# Side-chain variation in a minibinder against HslV

The target was the ATP-dependent protease subunit HslV.

Target sequence: MSQNLDLHGTTILSVRRGQNVVMAGDGQVTFGNTVMKANARKVRRLEADVLVGFAGATADAFTLLERFEAKLKAHPGQLAKAAVELAKEWRTDRVLRRLEAMLAVADRQQSLILTGQGDVLEPEYGIIAIGSGGPYALAAARALLEHSELSARAIAEQALVIAADICIYTNQQHSVEELS

Starting binder sequence: GPPTIEELAEKYRDEVREKMKKKGFTEDDFKDLMDNIEDYDAFESDGILSIYMEKKDKIVVVKLN

Structure prediction before any mutation:
């Protein structure tokens, strides 16, 4: 369901291989058919070794990140608890429930997706892929994970290159954060 | 109306048990969940049941068919 004329156009990819976790995203912000920014930073490494990636409007990312960090601080070392608490707030808070966004979060033990419906999901294969180029990045990352010896970082970067070649809303200005 | 979380957990009891076992939860943990499901944070969306397990800080996920 189309909402606005799209400050959406984001691809976020996280890959987990062994003890390595990578969160990567492209830099493109698109409004309608116009690229508004090519080097937006959609991925962050937070304190306590948590990686976060955001798909949605930039202002919504700032709000969700602030609220998520508060939950992490309240629940040290408990990524899933922090995610559940944010999801509860997301469903009921008048400001948050209007947001149409997805948040990818990962620590050394687990990777989770928080959806615009306020749900908390654990992805299959240790791969999170969200945003406009997500399906393309997912397919590439899954194939590389299953059929290559590439590192999680190399998989994520190559999968985003493939997604950028297919998806007009994805570019190759990657932001990458890693836990090793 | 739509089934409650309690009804879904019971309907998919065997799948919940298996998913919990794969995440390292004991049979006692499973029994506690099933006997006290209303005390757990649980969600259903798009045919997926998710249950937060505080003991190990894990999400147990069951696909509903």
């Amino acid at each position: 369901m189309s909402q606005n004329l799209d400050l959406h156009g984001t691809t976020i990819l996280s890959v987990r291989r062994g003890q390595n976790v990578v969160m990567a995203g492209d830099g493109q912000v698109t409004f309608g058919n116009t690229v508004m920014k090519a080097n937006a930073r959609k991925v962050r490494r937070l304190e306590a070794d948590v990686l976060v990636g955001f798909a949605g409007a930039t202002a919504d990312a700032f709000t969700l990140l602030e609220r998520f960090e508060a939950k992490l601080k309240a629940h040290p070392g408990q990524l899933a608890k922090a995610a559940v608490e944010l999801a509860k707030e997301w469903r009921t808070d008048r400001v948050l429930r209007r947001l149409e966004a997805m948040l990818a979060v990962a620590d050394r033990q687990q990777s989770l997706i928080l959806t615009g419906q306020g749900d908390v999901l654990e992805p299959e294969y240790g791969i999170i892929a969200i945003g406009s180029g997500g399906p393309y990045a997912l397919a590439a990352a899954r194939a590389l994970l299953e059929h290559s010896e590439l590192s999680a970082r190399a998989i994520a970067e190559q999968a985003l290159v493939i997604a950028a070649d297919i998806c007009i809303y994805t570019n190759q200005q990657h932001s990458v954060e890693e836990l090793s | 109306g739509p089934p409650t979380i309690e009804e879904l957990a019971e309907k998919y009891r065997d799948e919940v048990r298996e998913k919990m076992k794969k995440k390292g939860f004991t049979e006692d943990d499973f029994k506690d969940l099933m006997d006290n499901i209303e005390d757990y944070d649980a969600f259903e969306s798009d045919g997926i049941l998710s249950i937060y397990m505080e003991k190990k800080d894990k999400i147990v996920v069951v696909k509903l068919n």

All structures and effects on binding described here were computed rather than measured.

## The binder's three strands

In the first step, S50→V was introduced into strand 2 of the binder, and predicted binding improved. The starting design could not be placed reliably on HslV, whereas the variant took up a defined position, with V50 just grazing target V120. So light a contact hardly explained the gain, but valine favors β-structure and may have steadied the strand. This variant became the parent, the best design so far and the basis for further edits.

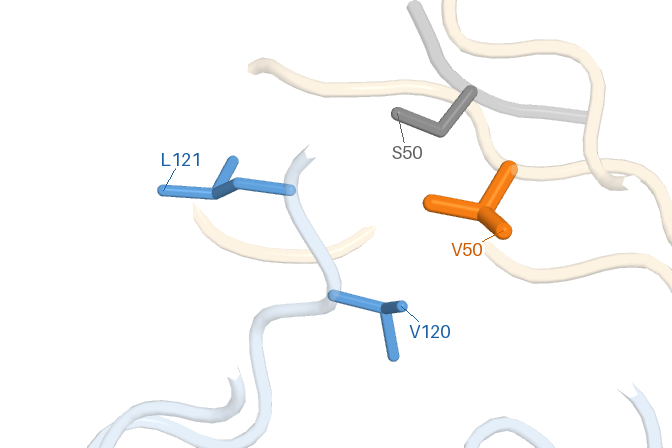
The S50→V edit beside target V120 and L121, with the old side chain in gray, the new one in orange and target residues in blue. Dashes in these pictures mark polar contacts in a single prediction; the discussion ignores those that don't recur across predictions.

After E44→R/Y52→L, the binder was predicted to hold the target far more loosely than the parent did. In the parent, Y52 on strand 2 lay against target helix residues A80, K81 and V84, while E44 on strand 1 brushed target R91. The variant had no dependable binding position. Leucine may have covered the helix less well than an aromatic ring, and arginine may have been repelled by R91, but the effects could not be separated. Both edits were discarded.

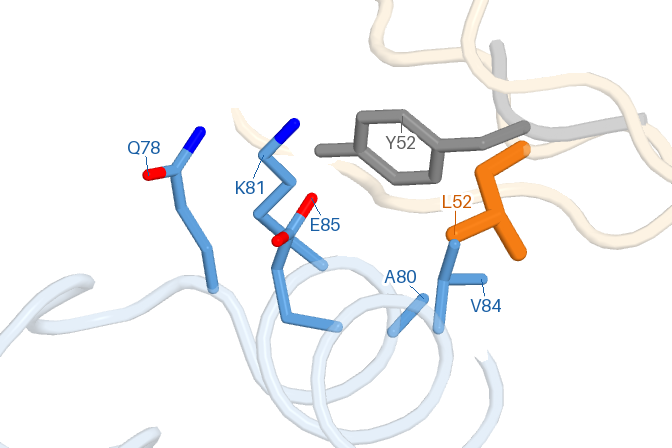
Y52→L, with the variant superimposed on the parent's pose, near target Q78, A80, K81, V84 and E85.

D57→E, in strand 3, made modelled binding weaker and was not kept. Binder D57 rested against target Q78 and A80, and formed hydrogen bonds to Q110 and to the backbone of L79, A80 and K81. Glutamate retained all of these, so the contacts did not account for the loss. Its additional methylene may have made the same arrangement more strained.

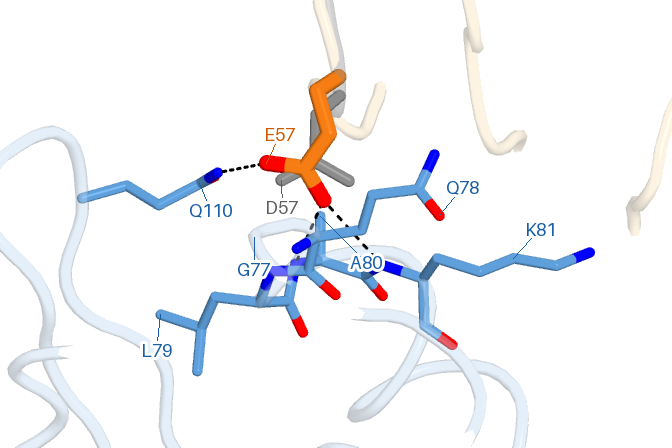
D57→E among target G77, Q78, L79, A80, K81 and Q110.

In terms of predicted binding, F43→Q/D57→V left the binder far inferior to the parent. F43, on strand 1, had leaned on target K88, and D57 had bonded to the backbone at the start of the target helix. With the ring and the carboxylate both gone, no convincing complex emerged. Either loss could have been responsible, and the parent was retained.

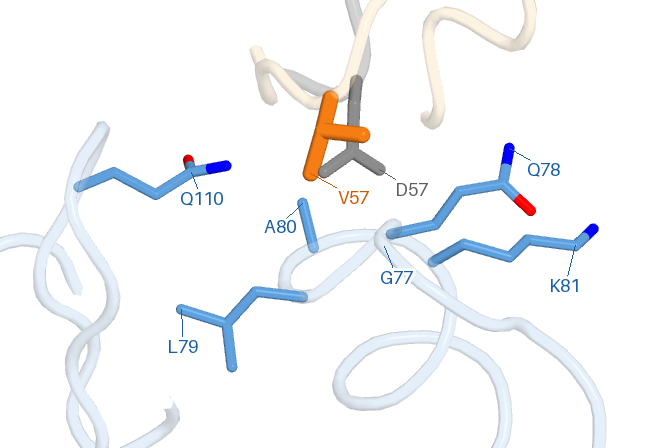
D57→V, with the variant overlaid on the parent's pose, among target G77, Q78, L79, A80, K81 and Q110.

The effect of K58→R, in strand 3, was to boost computed binding. Lysine had made only glancing contact with target A80, Q109 and Q110, whereas arginine settled against Q109. The backbones of binder K56 and D57 also gained hydrogen bonds to Q109, suggesting that the broader guanidinium group helped seat this segment on the target loop. The edit was carried forward with S50→V.

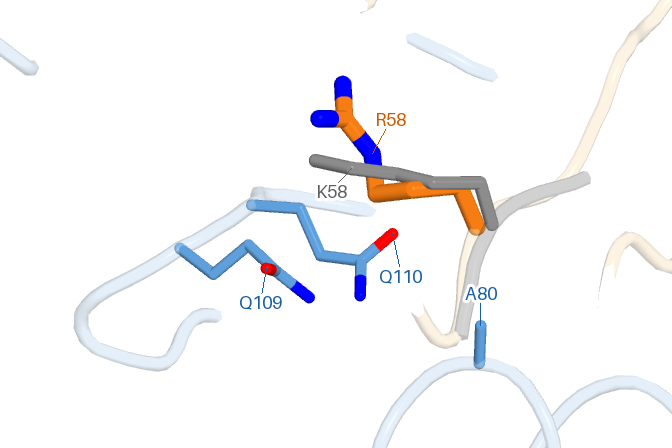
K58→R beside target A80, Q109 and Q110.

## Strand 1 and the C-terminal segment

When F43→W was introduced into the new parent, predicted binding was essentially unchanged. Phenylalanine had lain against target A87, K88 and R91, while the larger indole lay against V84 and V120 instead. Binder D41 lost its packing against target K88, and binder D57 its backbone hydrogen bond to target Q109. The gains and losses apparently offset one another, and the parent stayed as it was.

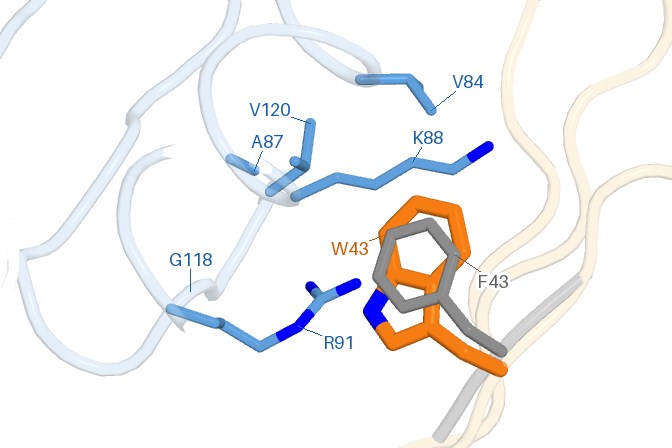
F43→W with target V84, A87, K88, R91, G118 and V120.

After F43→D, the binder's expected grip on the target was much looser than the parent's. The ring's contacts with target A87, K88 and R91 gave way to a model with no settled position. An acid might seem suited to these basic neighbors, but their long side chains also offer nonpolar surface, which a short carboxylate probably could not cover. Aspartate is also a poor strand former. The edit was rejected.

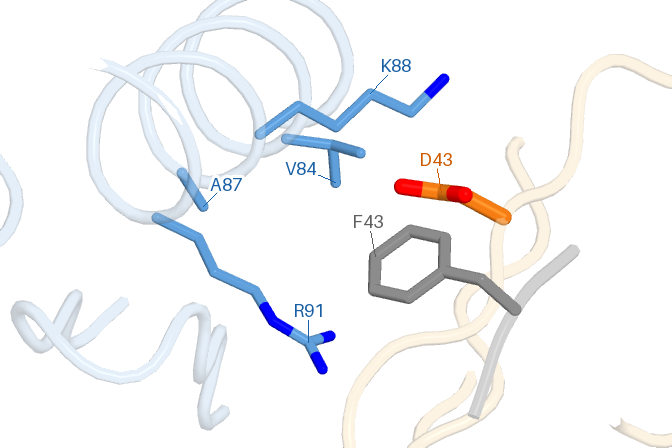
F43→D with target V84, A87, K88 and R91.

F43→V made predicted binding weaker and was also set aside. Valine still touched target K88 and R91 but no longer reached A87. Farther away, binder D57 and R58 lost their contacts with target Q109, and D57 came near the like-charged target D107. A small hydrophobic side chain thus seemed only a partial substitute for an aromatic ring.

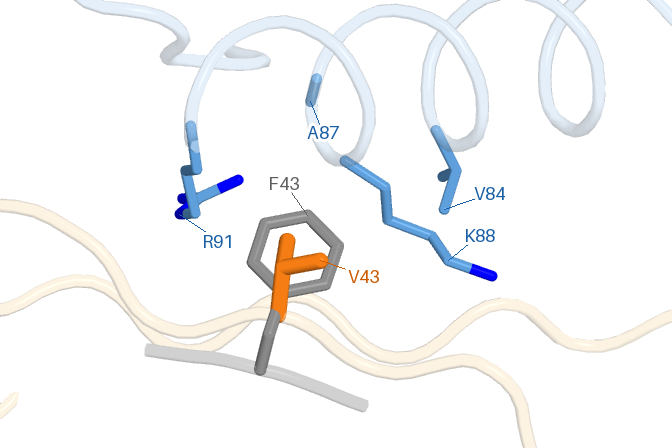
F43→V with target V84, A87, K88 and R91.

In the next step, N65→E put the binder on par with the parent in modelled binding. Neither asparagine nor glutamate made persistent contact with the target from this C-terminal position, which presumably explained why the added charge mattered so little. The edit was not adopted.

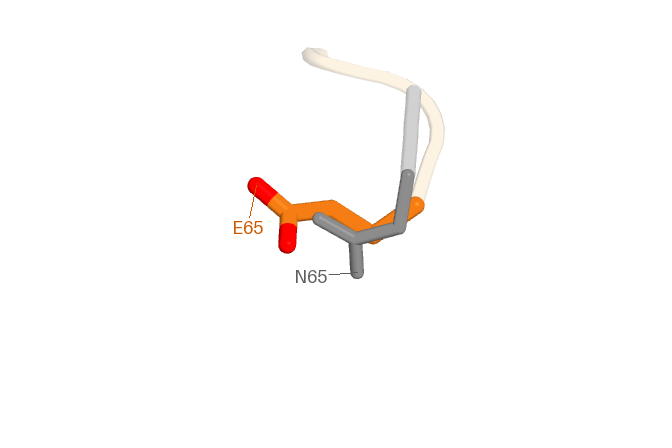
N65→E, with no target residue near enough to be drawn.

What F43→W/V61→N did was to raise predicted binding greatly. On strand 3, V61 had only skimmed target V120 and E122, whereas N61 formed hydrogen bonds to the backbone of both and rested against L121. The ring at binder position 43 again moved from target A87, K88 and R91 to V84 and V120, now also bonding to the G118 backbone. Binder S45 gained a hydrogen bond to the target Q117 backbone, and binder I48 and I59 gained contacts with target L121 and A80, respectively, although D41 lost its packing against target K88.

Because F43→W alone had been neutral in the same parent, the gain depended on V61→N, whose amide plausibly satisfied exposed backbone groups along the target strand. Whether it needed the tryptophan was not tested. Both edits passed into the parent.

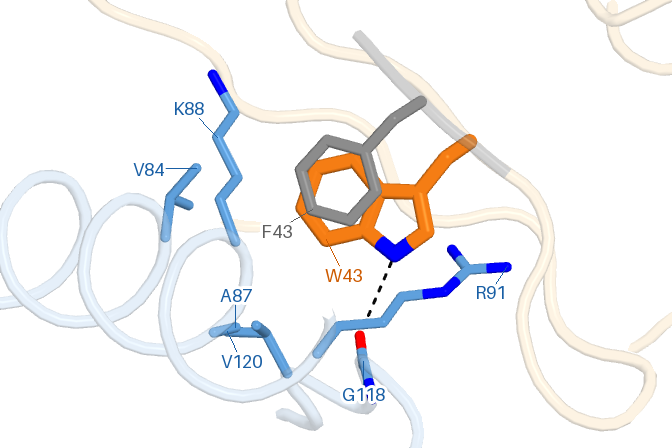
F43→W, as part of the double edit, with target V84, A87, K88, R91, G118 and V120.

## The binder's loops

When D41→I was introduced into this parent, computed binding was greatly weakened. From its loop, binder D41 had formed salt bridges with target K81 and K88, despite lying near the acidic E85. Isoleucine made only faint contact with target K81 and V84, so the loss of charge pairing was the likely cause. The edit was dropped.

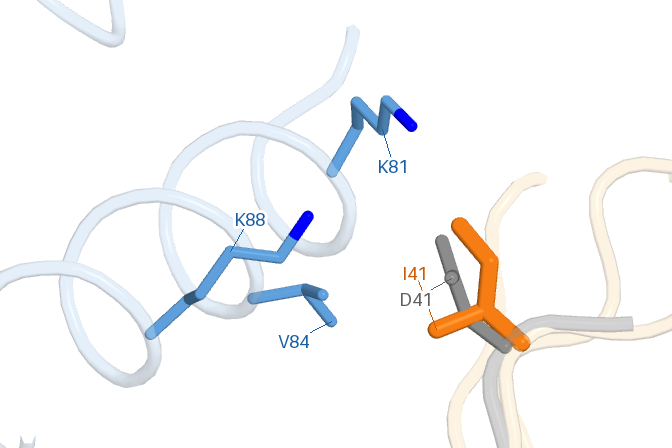
D41→I facing target K81, V84 and K88.

After K56→L, the binder was predicted to hold the target about as tightly as the parent did. This loop residue had bonded to target Q109 through its backbone, and leucine kept only a light touch there. Neither that bond nor the lysine's charge appeared essential, and the parent was left unchanged.

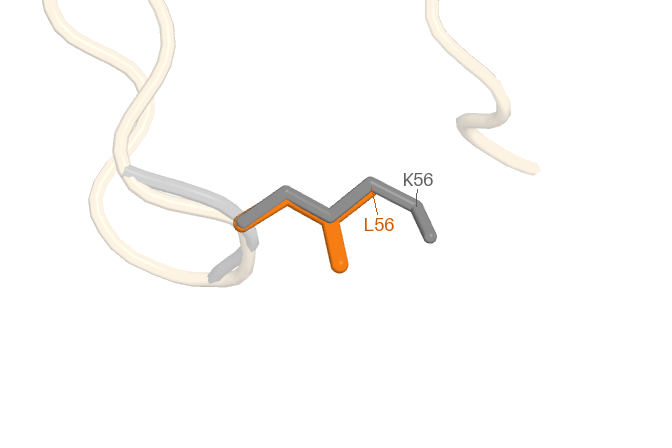
K56→L, with no target residue within drawing distance.

D41→Y made modelled binding far weaker and was discarded. Tyrosine lay against target V84 and K88, a fuller contact than isoleucine had achieved, but it could not reproduce the salt bridges to K81 and K88. Together, the two substitutions suggested that added packing could not replace a negative charge at this position.

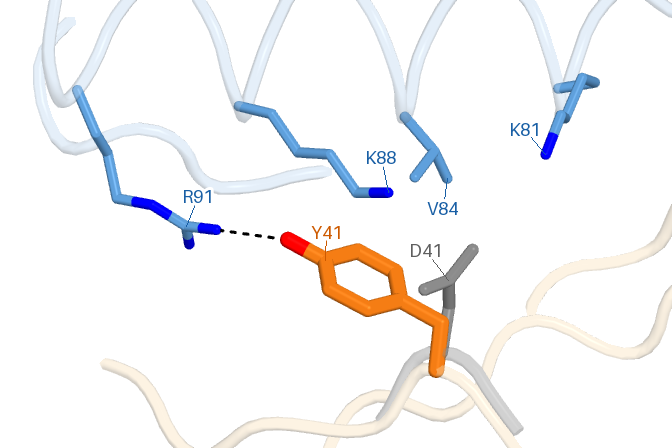
D41→Y facing target K81, V84, K88 and R91.

## Strands 2 and 3

In terms of expected binding, I59→Y made the binder markedly inferior to the parent. I59, on strand 3, had nestled among target A80, L112 and V120, where the helix meets the strands. The tyrosine variant could not be positioned with any certainty, probably because its long, hydroxyl-tipped ring did not fit this nonpolar site. Isoleucine was retained.

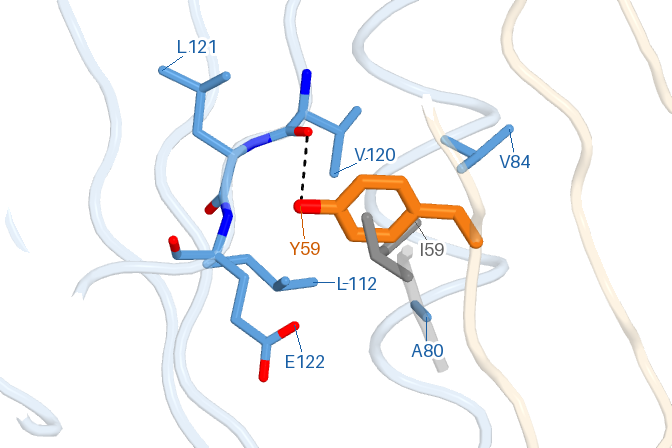
I59→Y among target A80, V84, L112, V120, L121 and E122.

The net effect of V50→K was to reduce predicted binding. Where valine had merely grazed target V120, lysine bonded to that residue's backbone and lay along D119, forming a salt bridge. However, binder W43 and S45 lost their hydrogen bonds to the backbone of target G118 and Q117, and binder I48 left target L121. The new interactions seemed to cost more in neighboring contacts than they supplied, and the edit was not kept.

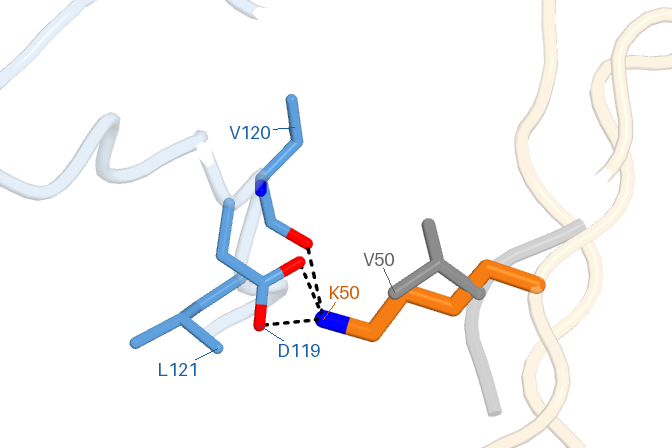
V50→K beside target D119, V120 and L121.

When D57→N was introduced, modelled binding fell sharply. Asparagine still rested against target Q78 and A80, but of the hydrogen bonds to the helix backbone it kept only the one to K81. The backbone bond to target Q109 and the side-chain bond to Q110 were also lost. A carboxylate is well suited to the free amide groups at the start of a helix, and the neutral analogue presumably capped them poorly. The parent was retained.

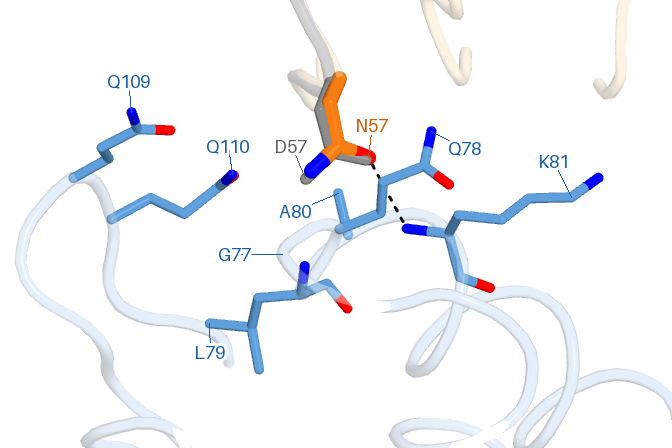
D57→N among target G77, Q78, L79, A80, K81, Q109 and Q110.

## The interface as a whole

The best design overall carried F43→W/S50→V/K58→R/V61→N. Its interface was modelled with confidence, and it was predicted to bind far better than the starting design.

Final binder sequence: GPPTIEELAEKYRDEVREKMKKKGFTEDDFKDLMDNIEDYDAWESDGILVIYMEKKDRIVNVKLN

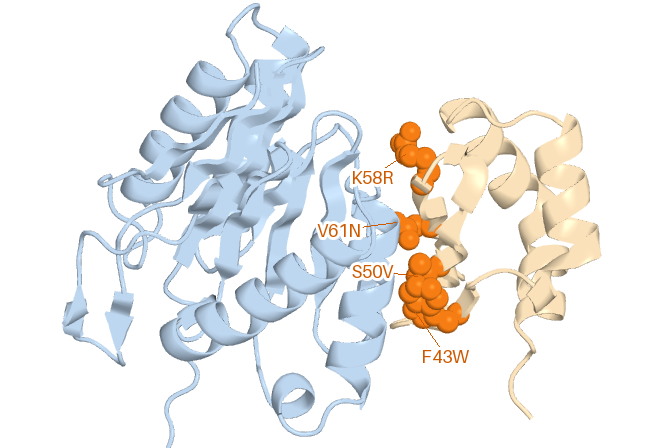
The final complex, with the target in pale blue, the binder in pale orange and the side chains that differ from the start as orange spheres.

Along the target helix, the predictions favored two binder aspartates: D57 to cap the backbone of L79 to K81, and D41 to pair with K81 and K88. Both length and charge appeared to matter at position 57, where neither glutamate nor asparagine was an adequate substitute. The target's nonpolar surface around A80, V84, L112 and V120 was best served by an aromatic residue at binder position 43 and isoleucine at 59. Binder Y52 also covered the helix, although it was never varied alone.

Along the target's strands and loops, the predictions favored asparagine at binder position 61, in the company of W43, to bond with the backbone of V120 and E122. They also favored arginine at 58 against target Q109 and valine at 50, while positions 56 and 65 each tolerated the one substitution tried. They argued against removing either aspartate's charge, placing a small or acidic residue at 43, crowding position 59, and adding a salt bridge from position 50 at the expense of the contacts around it.